The starting design was an 89-residue helical minibinder set against a MoaD/ThiS family protein from Planctomycetia.

Target sequence: MKITIEYYGIPRQRVGIAREFYEFDGEEMGIHDVIRTVAKKHPAFEKHCMDGDILNKHMVVNLNGNQFFQSEDGLARDGDALLILSMDAGG

Starting binder sequence: GKYKELLEFLKSALKKGELARGFIAMLQVREFLLEEPEKSEKMRELIAFLSDFISKNISLVMKGKFDKKELKKAIKRSIKQVAEVVKEQ

Predicted starting complex, target first:
């Protein structure tokens, strides 16, 4: 399956790109596992956006532009976009 | 540049009806504008609009309870005003 990662705020600043494409085996994957894969590929993401092996409390995720959530318990499927952003932009 | 890229994201969000993406792009536009060392009148007007709209709507957008008509109107206005900033670049 193919997943698109879109970066905004601190994730965008630290990773240095606006979006990235990932391929995974199978028909679905836990959002937590997608995030951990991103952190393994990008040390800057691990350093600035993670708290241990989960997103830190300043990060939010949006699946396919539908609704925000902070939980990583959802599933991603082929063609999904995972938008990762920070909400503490100083203000 | 970065504003032209976000202009295209805003247009795409509006065309596809992906209104939360439009809101996220508006957040990013505001972050870029606030980082500018010198701000034009058009930049300051856009900052004022984005700041007011975001502060009033961010909690609702996070809960999926935003007014779709109002968010769509705000995305359209953002497109117009970001295009003006792009022309200054």
């Amino acid at each position: 399956m193919k997943i698109t990662i879109e970066y905004y705020g601190i994730p965008r600043q630290r990773v240095g790109i606006a979006r990235e494409f990932y391929e995974f085996d199978g028909e679905e994957m836990g959002i937590h596992d997608v995030i951990r894969t991103v952190a393994k590929k990008h040390p800057a993401f691990e350093k600035h956006c993670m708290d241990g092996d989960i997103l830190n409390k300043h990060m939010v995720v949006n699946l396919n532009g539908n609704q925000f959530f902070q939980s990583e318990d959802g599933l991603a499927r082929d063609g999904d976009a995972l938008l990762i952003l920070s909400m503490d932009a100083g203000g | 540049g970065k504003y032209k890229e976000l202009l295209e994201f805003l247009k795409s969000a509006l065309k596809k009806g992906e209104l939360a993406r439009g809101f996220i792009a508006m957040l990013q536009v505001r972050e870029f504008l606030l980082e500018e060392p010198e701000k034009s009148e058009k930049m300051r007007e856009l900052i004022a609009f984005l700041s007011d709209f975001i502060s009033k709507n961010i909690s609702l957008v996070m809960k999926g309870k935003f007014d779709k008509k109002e968010l769509k109107k705000a995305i359209k206005r953002s497109i117009k005003q970001v295009a003006e900033v792009v022309k200054e670049q």

The binder's second helix lay across the target's strands. From it, Arg21 formed a salt bridge with target Glu6 and rested against target Gly65 and Leu83, while Ile24 sat among target Tyr8, Asn62, Phe68 and Leu85. Further along, Leu27 met target Met87, and Gln28 hydrogen-bonded to the backbone of target Gly9. The third helix supplied Ile58, Val61 and Met62, which together covered a nonpolar patch made of target Val60, Phe68 and Met87.

All structures and outcomes here came from computational prediction, with nothing measured at the bench. Each candidate was compared with the baseline, meaning the best design up to that point.

## Glu5 to isoleucine

The first candidate had isoleucine in place of Glu5, a residue of the binder's first helix that only grazed target Arg12. The modelled interaction got much weaker, and the change was dropped. The binder could no longer be placed on the target with confidence, so there were no reliable new contacts to read. Losing a negative charge near the arginine may have been responsible.

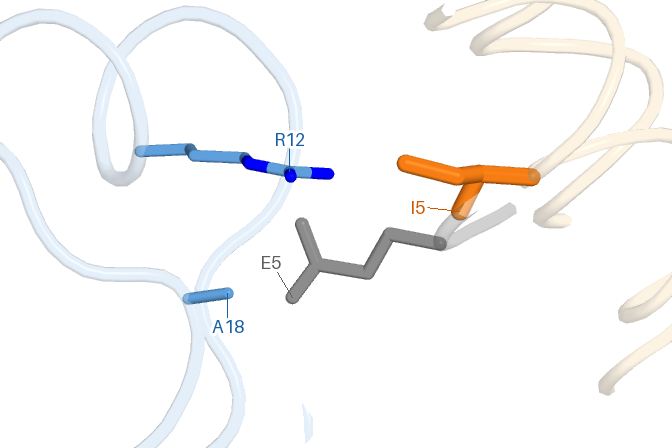
Isoleucine (orange) in place of binder Glu5 (gray), with target Arg12 and Ala18 in blue. Only one of the repeated predictions is pictured each time, with dashes for its possible hydrogen bonds; the discussion ignores those that don't recur across predictions.

## Glu5 to glycine

Glycine in place of Glu5 removed the side chain that had brushed target Arg12. This weakened the modelled interaction, and the starting design remained the baseline. Again the binder's placement was too uncertain to interpret. Glycine can destabilize a helix, but it also shares with isoleucine the lack of a charge, which offered a simpler explanation for both results.

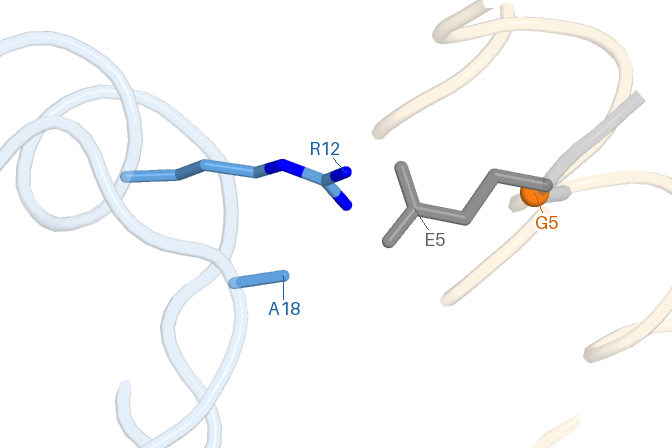
Glycine in place of binder Glu5, shown with target Arg12 and Ala18.

## Ala20 to glutamine

In the binder's second helix, glutamine went in place of Ala20, whose methyl group scarcely reached target Asn62, Gly65 and Asn66. The modelled interaction became much stronger, and this candidate became the baseline.

Gln20 hydrogen-bonded to target Asn62 and to the backbone of target Asn66 and Gln67, and it lay against target Gly65, Asn66 and Phe68. Glutamine's amide can both donate and accept hydrogen bonds, and its length probably let it engage polar groups that alanine had left unused.

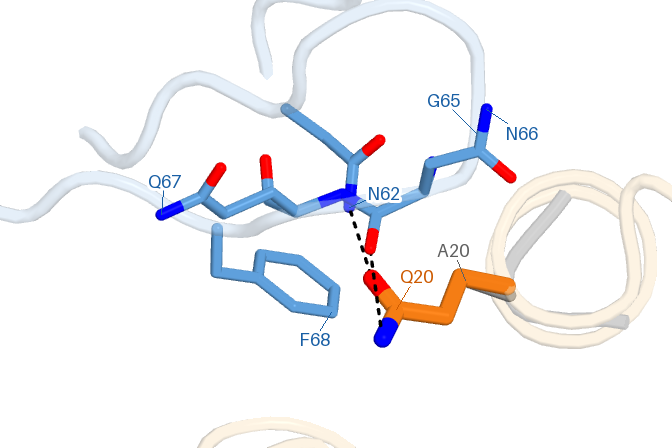
Glutamine in place of binder Ala20, with target Asn62, Gly65, Asn66, Gln67 and Phe68.

## Glu5 to valine

This candidate carried valine in place of Glu5, which in the new baseline formed a salt bridge with target Arg12. The result was a weaker modelled interaction, so the glutamate stayed. Val5 made only glancing contact with target Ala18, and binder Gln28 no longer rested on target Arg12. As with isoleucine and glycine, the likely cost was the loss of an acidic partner for that arginine.

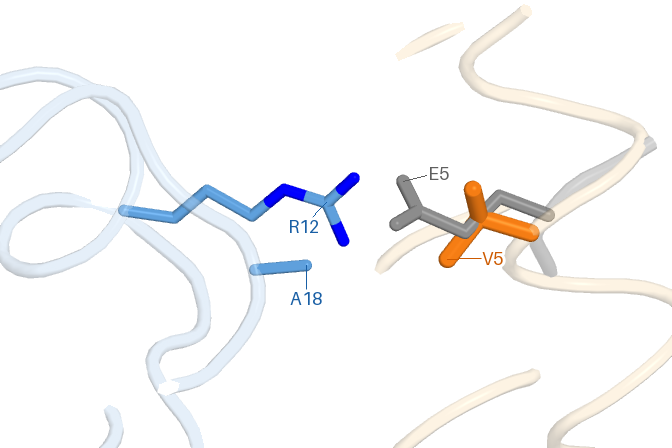
Valine in place of binder Glu5, alongside target Arg12 and Ala18.

## Glu18 to phenylalanine

Phenylalanine was put in place of Glu18, in the loop before the binder's second helix, where the glutamate lightly touched target Asn64 and Gly65. The modelled interaction weakened, and the change was not kept.

The ring found no lasting partner on the target. Elsewhere, binder Gln20 lost its hydrogen bond to the backbone of target Gln67, binder Ile24 lost contact with target Leu83, and binder Glu31 came close to the likewise negative target Asp88. The bulky residue may have shifted the binder's seating while adding nothing of its own.

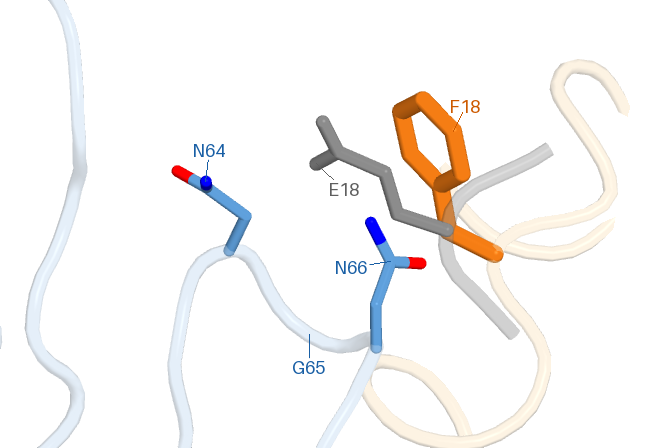
Phenylalanine in place of binder Glu18, with target Asn64, Gly65 and Asn66.

## Ile24 to valine

Valine in place of Ile24 shortened by one carbon a second-helix side chain that was nestled among target Tyr8, Asn62, Phe68, Leu83 and Leu85. The modelled interaction came out much weaker, and isoleucine was retained. Val24 kept the aromatic and leucine neighbors but no longer reached target Asn62, and binder Gln28 came away from target Tyr8. So large an effect from so small a change suggested that this site needed to be filled closely.

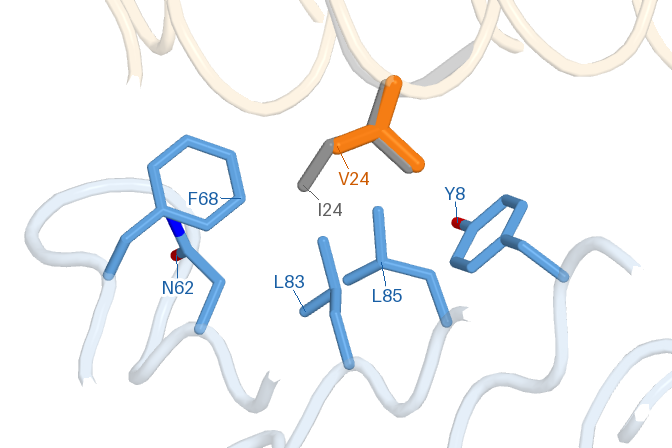
Valine in place of binder Ile24, among target Tyr8, Asn62, Phe68, Leu83 and Leu85.

## Leu27 to arginine

One turn along the same helix, arginine went in place of Leu27, which in this baseline made only faint contact with target Leu85. The modelled interaction got stronger, and the change was carried forward with Gln20.

Arg27 lay against target Met87 and hydrogen-bonded to the backbone of Gly91, the target's last residue, although binder Ile24 lost its contact with target Leu83. Arginine plausibly suited this spot because its nonpolar stem could lie along the methionine while its charged tip reached the end of the target chain.

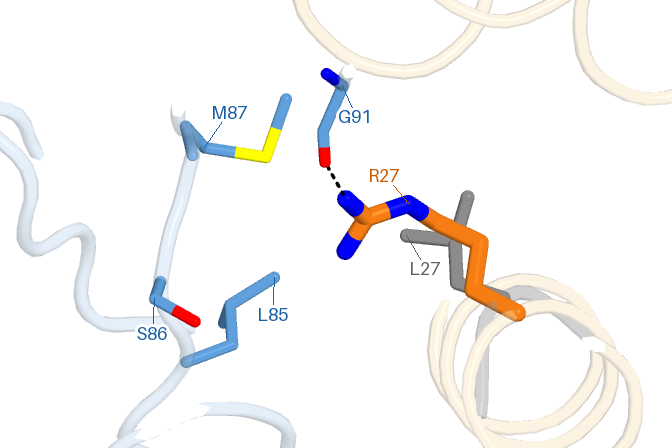
Arginine in place of binder Leu27, with target Leu85, Ser86, Met87 and Gly91.

## Phe9 to valine

The next candidate had valine in place of Phe9, a first-helix residue whose ring pressed against target Tyr8, Ala18 and Arg19. A stronger modelled interaction followed, and Val9 joined Gln20 and Arg27 in the baseline. The valine only skimmed target Tyr8 and Arg19, so the contacts did not explain the gain. One possibility is that the ring had crowded this edge of the interface.

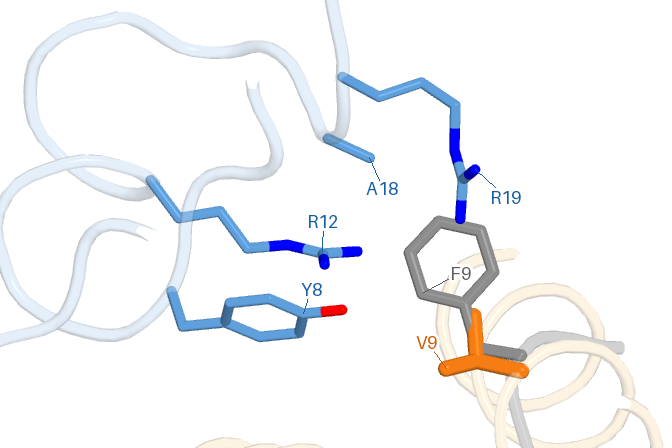
Valine in place of binder Phe9, with target Tyr8, Arg12, Ala18 and Arg19.

## Ile58 to leucine

In the binder's third helix, leucine was tried in place of Ile58, which rested on target Met87 and Gly91. The modelled interaction was about the same, and the baseline stood. Leu58 kept the contact with target Met87 but not the one with Gly91, suggesting that either branching pattern could cover the methionine.

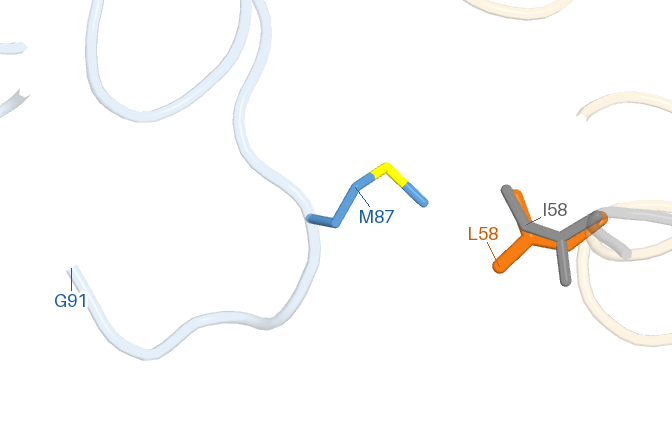
Leucine in place of binder Ile58, beside target Met87 and Gly91.

## Met62 to leucine

Leucine in place of Met62 altered the third-helix residue that spanned target Val60, Phe68 and Met87. This made little difference to the modelled interaction, and methionine stayed. The shorter leucine still met target Phe68 and Met87 but lost Val60, a contact that apparently contributed little.

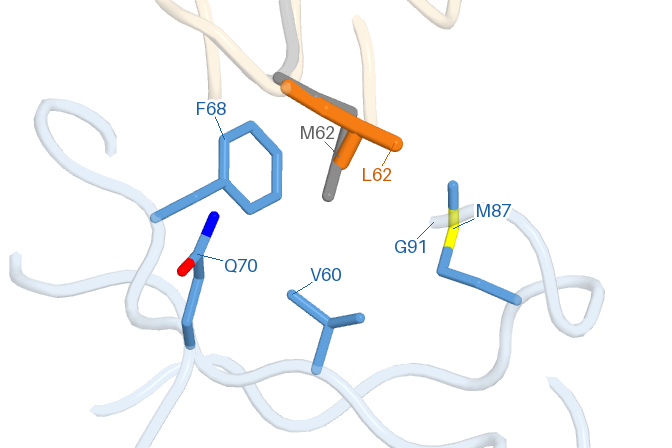
Leucine in place of binder Met62, with target Val60, Phe68, Gln70, Met87 and Gly91.

## Ile58 to methionine

Another candidate put methionine in place of Ile58, the binder residue lying against target Met87 and Gly91. The modelled interaction held roughly steady, and the change was not adopted. Met58 contacted only target Met87, and binder Arg27 lost its own contact with that residue. Together with the leucine result, this pointed to a position that accepted nonpolar side chains of several shapes.

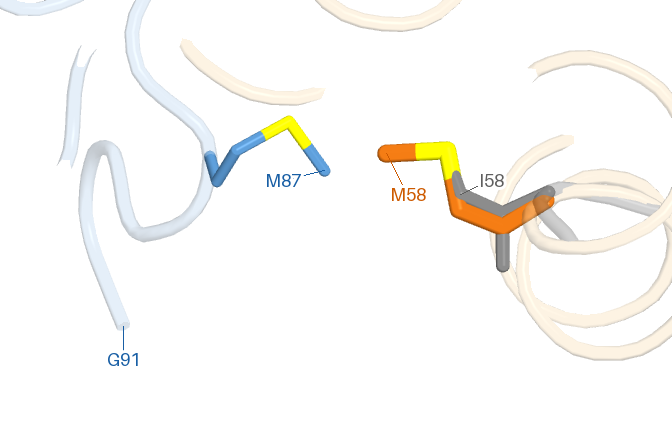
Methionine in place of binder Ile58, shown with target Met87 and Gly91.

## Gln28 to arginine

Arginine went in place of Gln28 in the binder's second helix. The glutamine had touched target Tyr8 and Arg12 and hydrogen-bonded to the backbone of target Gly9. The modelled interaction grew much weaker, and the baseline was left as it was.

Arg28 still touched target Tyr8, but the hydrogen bond was gone and its positive charge sat near target Arg12. Binder Phe32 also lost contact with target Arg12, as did binder Val61 with target Phe68. Repulsion and the missing hydrogen bond probably both contributed, though this candidate could not separate them.

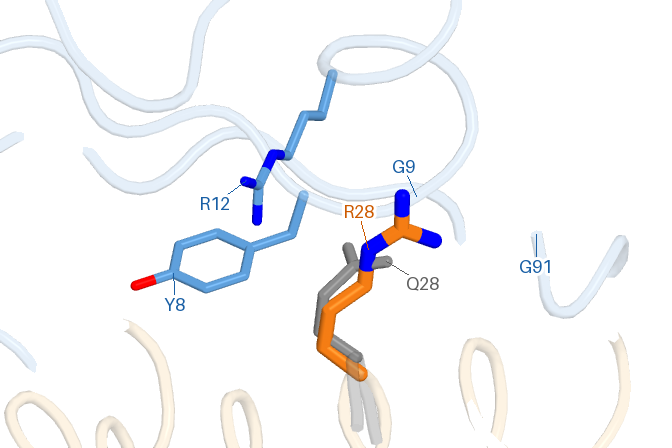
Arginine in place of binder Gln28, with target Tyr8, Gly9, Arg12 and Gly91.

## Leu19 to lysine

At the start of the binder's second helix, lysine was put in place of Leu19, which just brushed target Gly65. There was no appreciable change in the modelled interaction, and leucine was kept. Lys19 touched the same glycine just as lightly, so the side chain was probably too peripheral for its charge to matter.

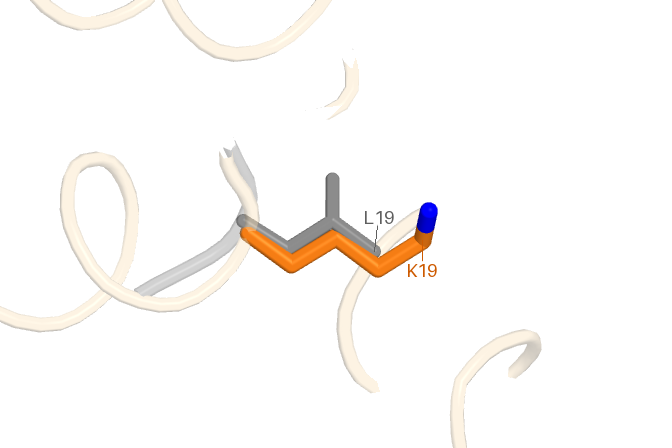
Lysine in place of binder Leu19, with no target residue near enough to be drawn.

## Met62 to lysine

Lysine in place of Met62 brought a charge to the binder position that covered target Val60, Phe68 and Met87. The modelled interaction stayed about level, and the baseline did not change. Of those target residues, Lys62 kept only Met87. Its long carbon chain may have partly stood in for methionine, and, as with leucine, the full set of contacts seemed dispensable.

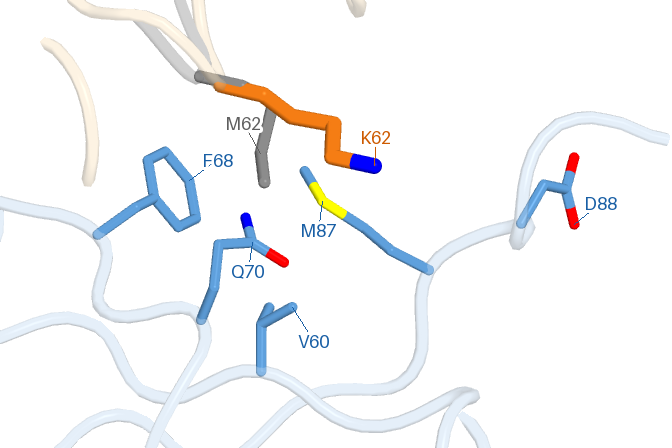
Lysine in place of binder Met62, with target Val60, Phe68, Gln70, Met87 and Asp88.

## Ile24 to glutamate

This candidate had glutamate in place of Ile24, which in the baseline was enclosed by target Tyr8, Asn62, Phe68 and Leu85. The change left the modelled interaction much weaker and was discarded.

Glu24 held on to target Tyr8 and Leu85 but lost Asn62 and Phe68. Binder Arg27 also parted from target Met87, and binder Gln28 from target Tyr8. Burying a carboxylate among nonpolar groups is generally costly, and glutamate, like valine, seemed unable to fill the site as isoleucine did.

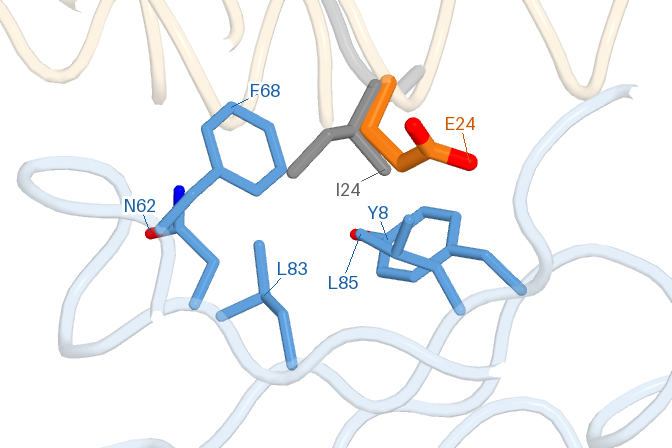
Glutamate in place of binder Ile24, among target Tyr8, Asn62, Phe68, Leu83 and Leu85.

## Arg30 to glutamine

Glutamine was tried in place of Arg30, a residue of the binder's second helix with no consistent target contact. The modelled interaction was essentially unchanged, and arginine remained. Gln30 found no regular partner either, as expected for a position outside the interface.

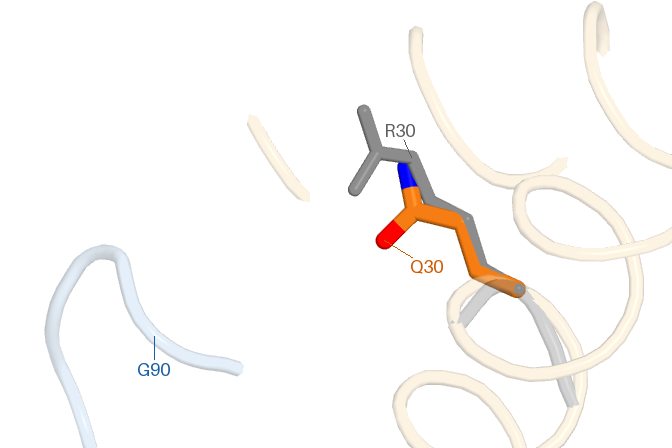
Glutamine in place of binder Arg30, with target Gly90.

## The best design and what the predictions favored

The best design had valine in place of Phe9, glutamine in place of Ala20 and arginine in place of Leu27. Its modelled interaction was much stronger than that of the starting design, and its interface was predicted with confidence.

Final binder sequence: GKYKELLEVLKSALKKGELQRGFIAMRQVREFLLEEPEKSEKMRELIAFLSDFISKNISLVMKGKFDKKELKKAIKRSIKQVAEVVKEQ

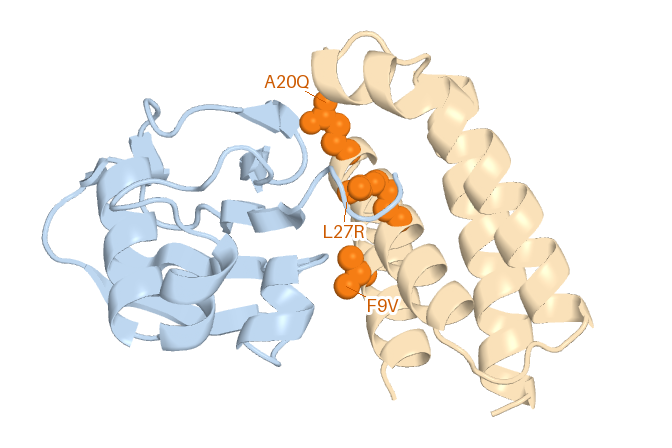
The whole final complex, with the target in pale blue, the binder in pale orange and the side chains that differ from the start as orange spheres.

The predictions favored an interface carried by the binder's second helix. At its center, position 24 called for a closely fitting nonpolar side chain, with isoleucine well ahead of valine and glutamate. Around it, long polar side chains reached the target's backbone: Gln20 near target Gly65 and Gln67, with a further hydrogen bond to Asn62; Arg27 at target Ser86 and Gly91; and Gln28 at target Gly9. Salt bridges joined binder Glu5 to target Arg12 and binder Arg21 to target Glu6, although Arg21 was never varied.

The binder's third helix covered target Phe68 and Met87 with looser requirements, accepting leucine or methionine at position 58 and leucine or even lysine at position 62. Binder positions 19 and 30 were indifferent to the changes tried. On the binder, the predictions argued against shrinking or charging residue 24, removing the acid at position 5, placing a positive charge at position 28 beside target Arg12, and using a bulky phenylalanine at position 9 or 18.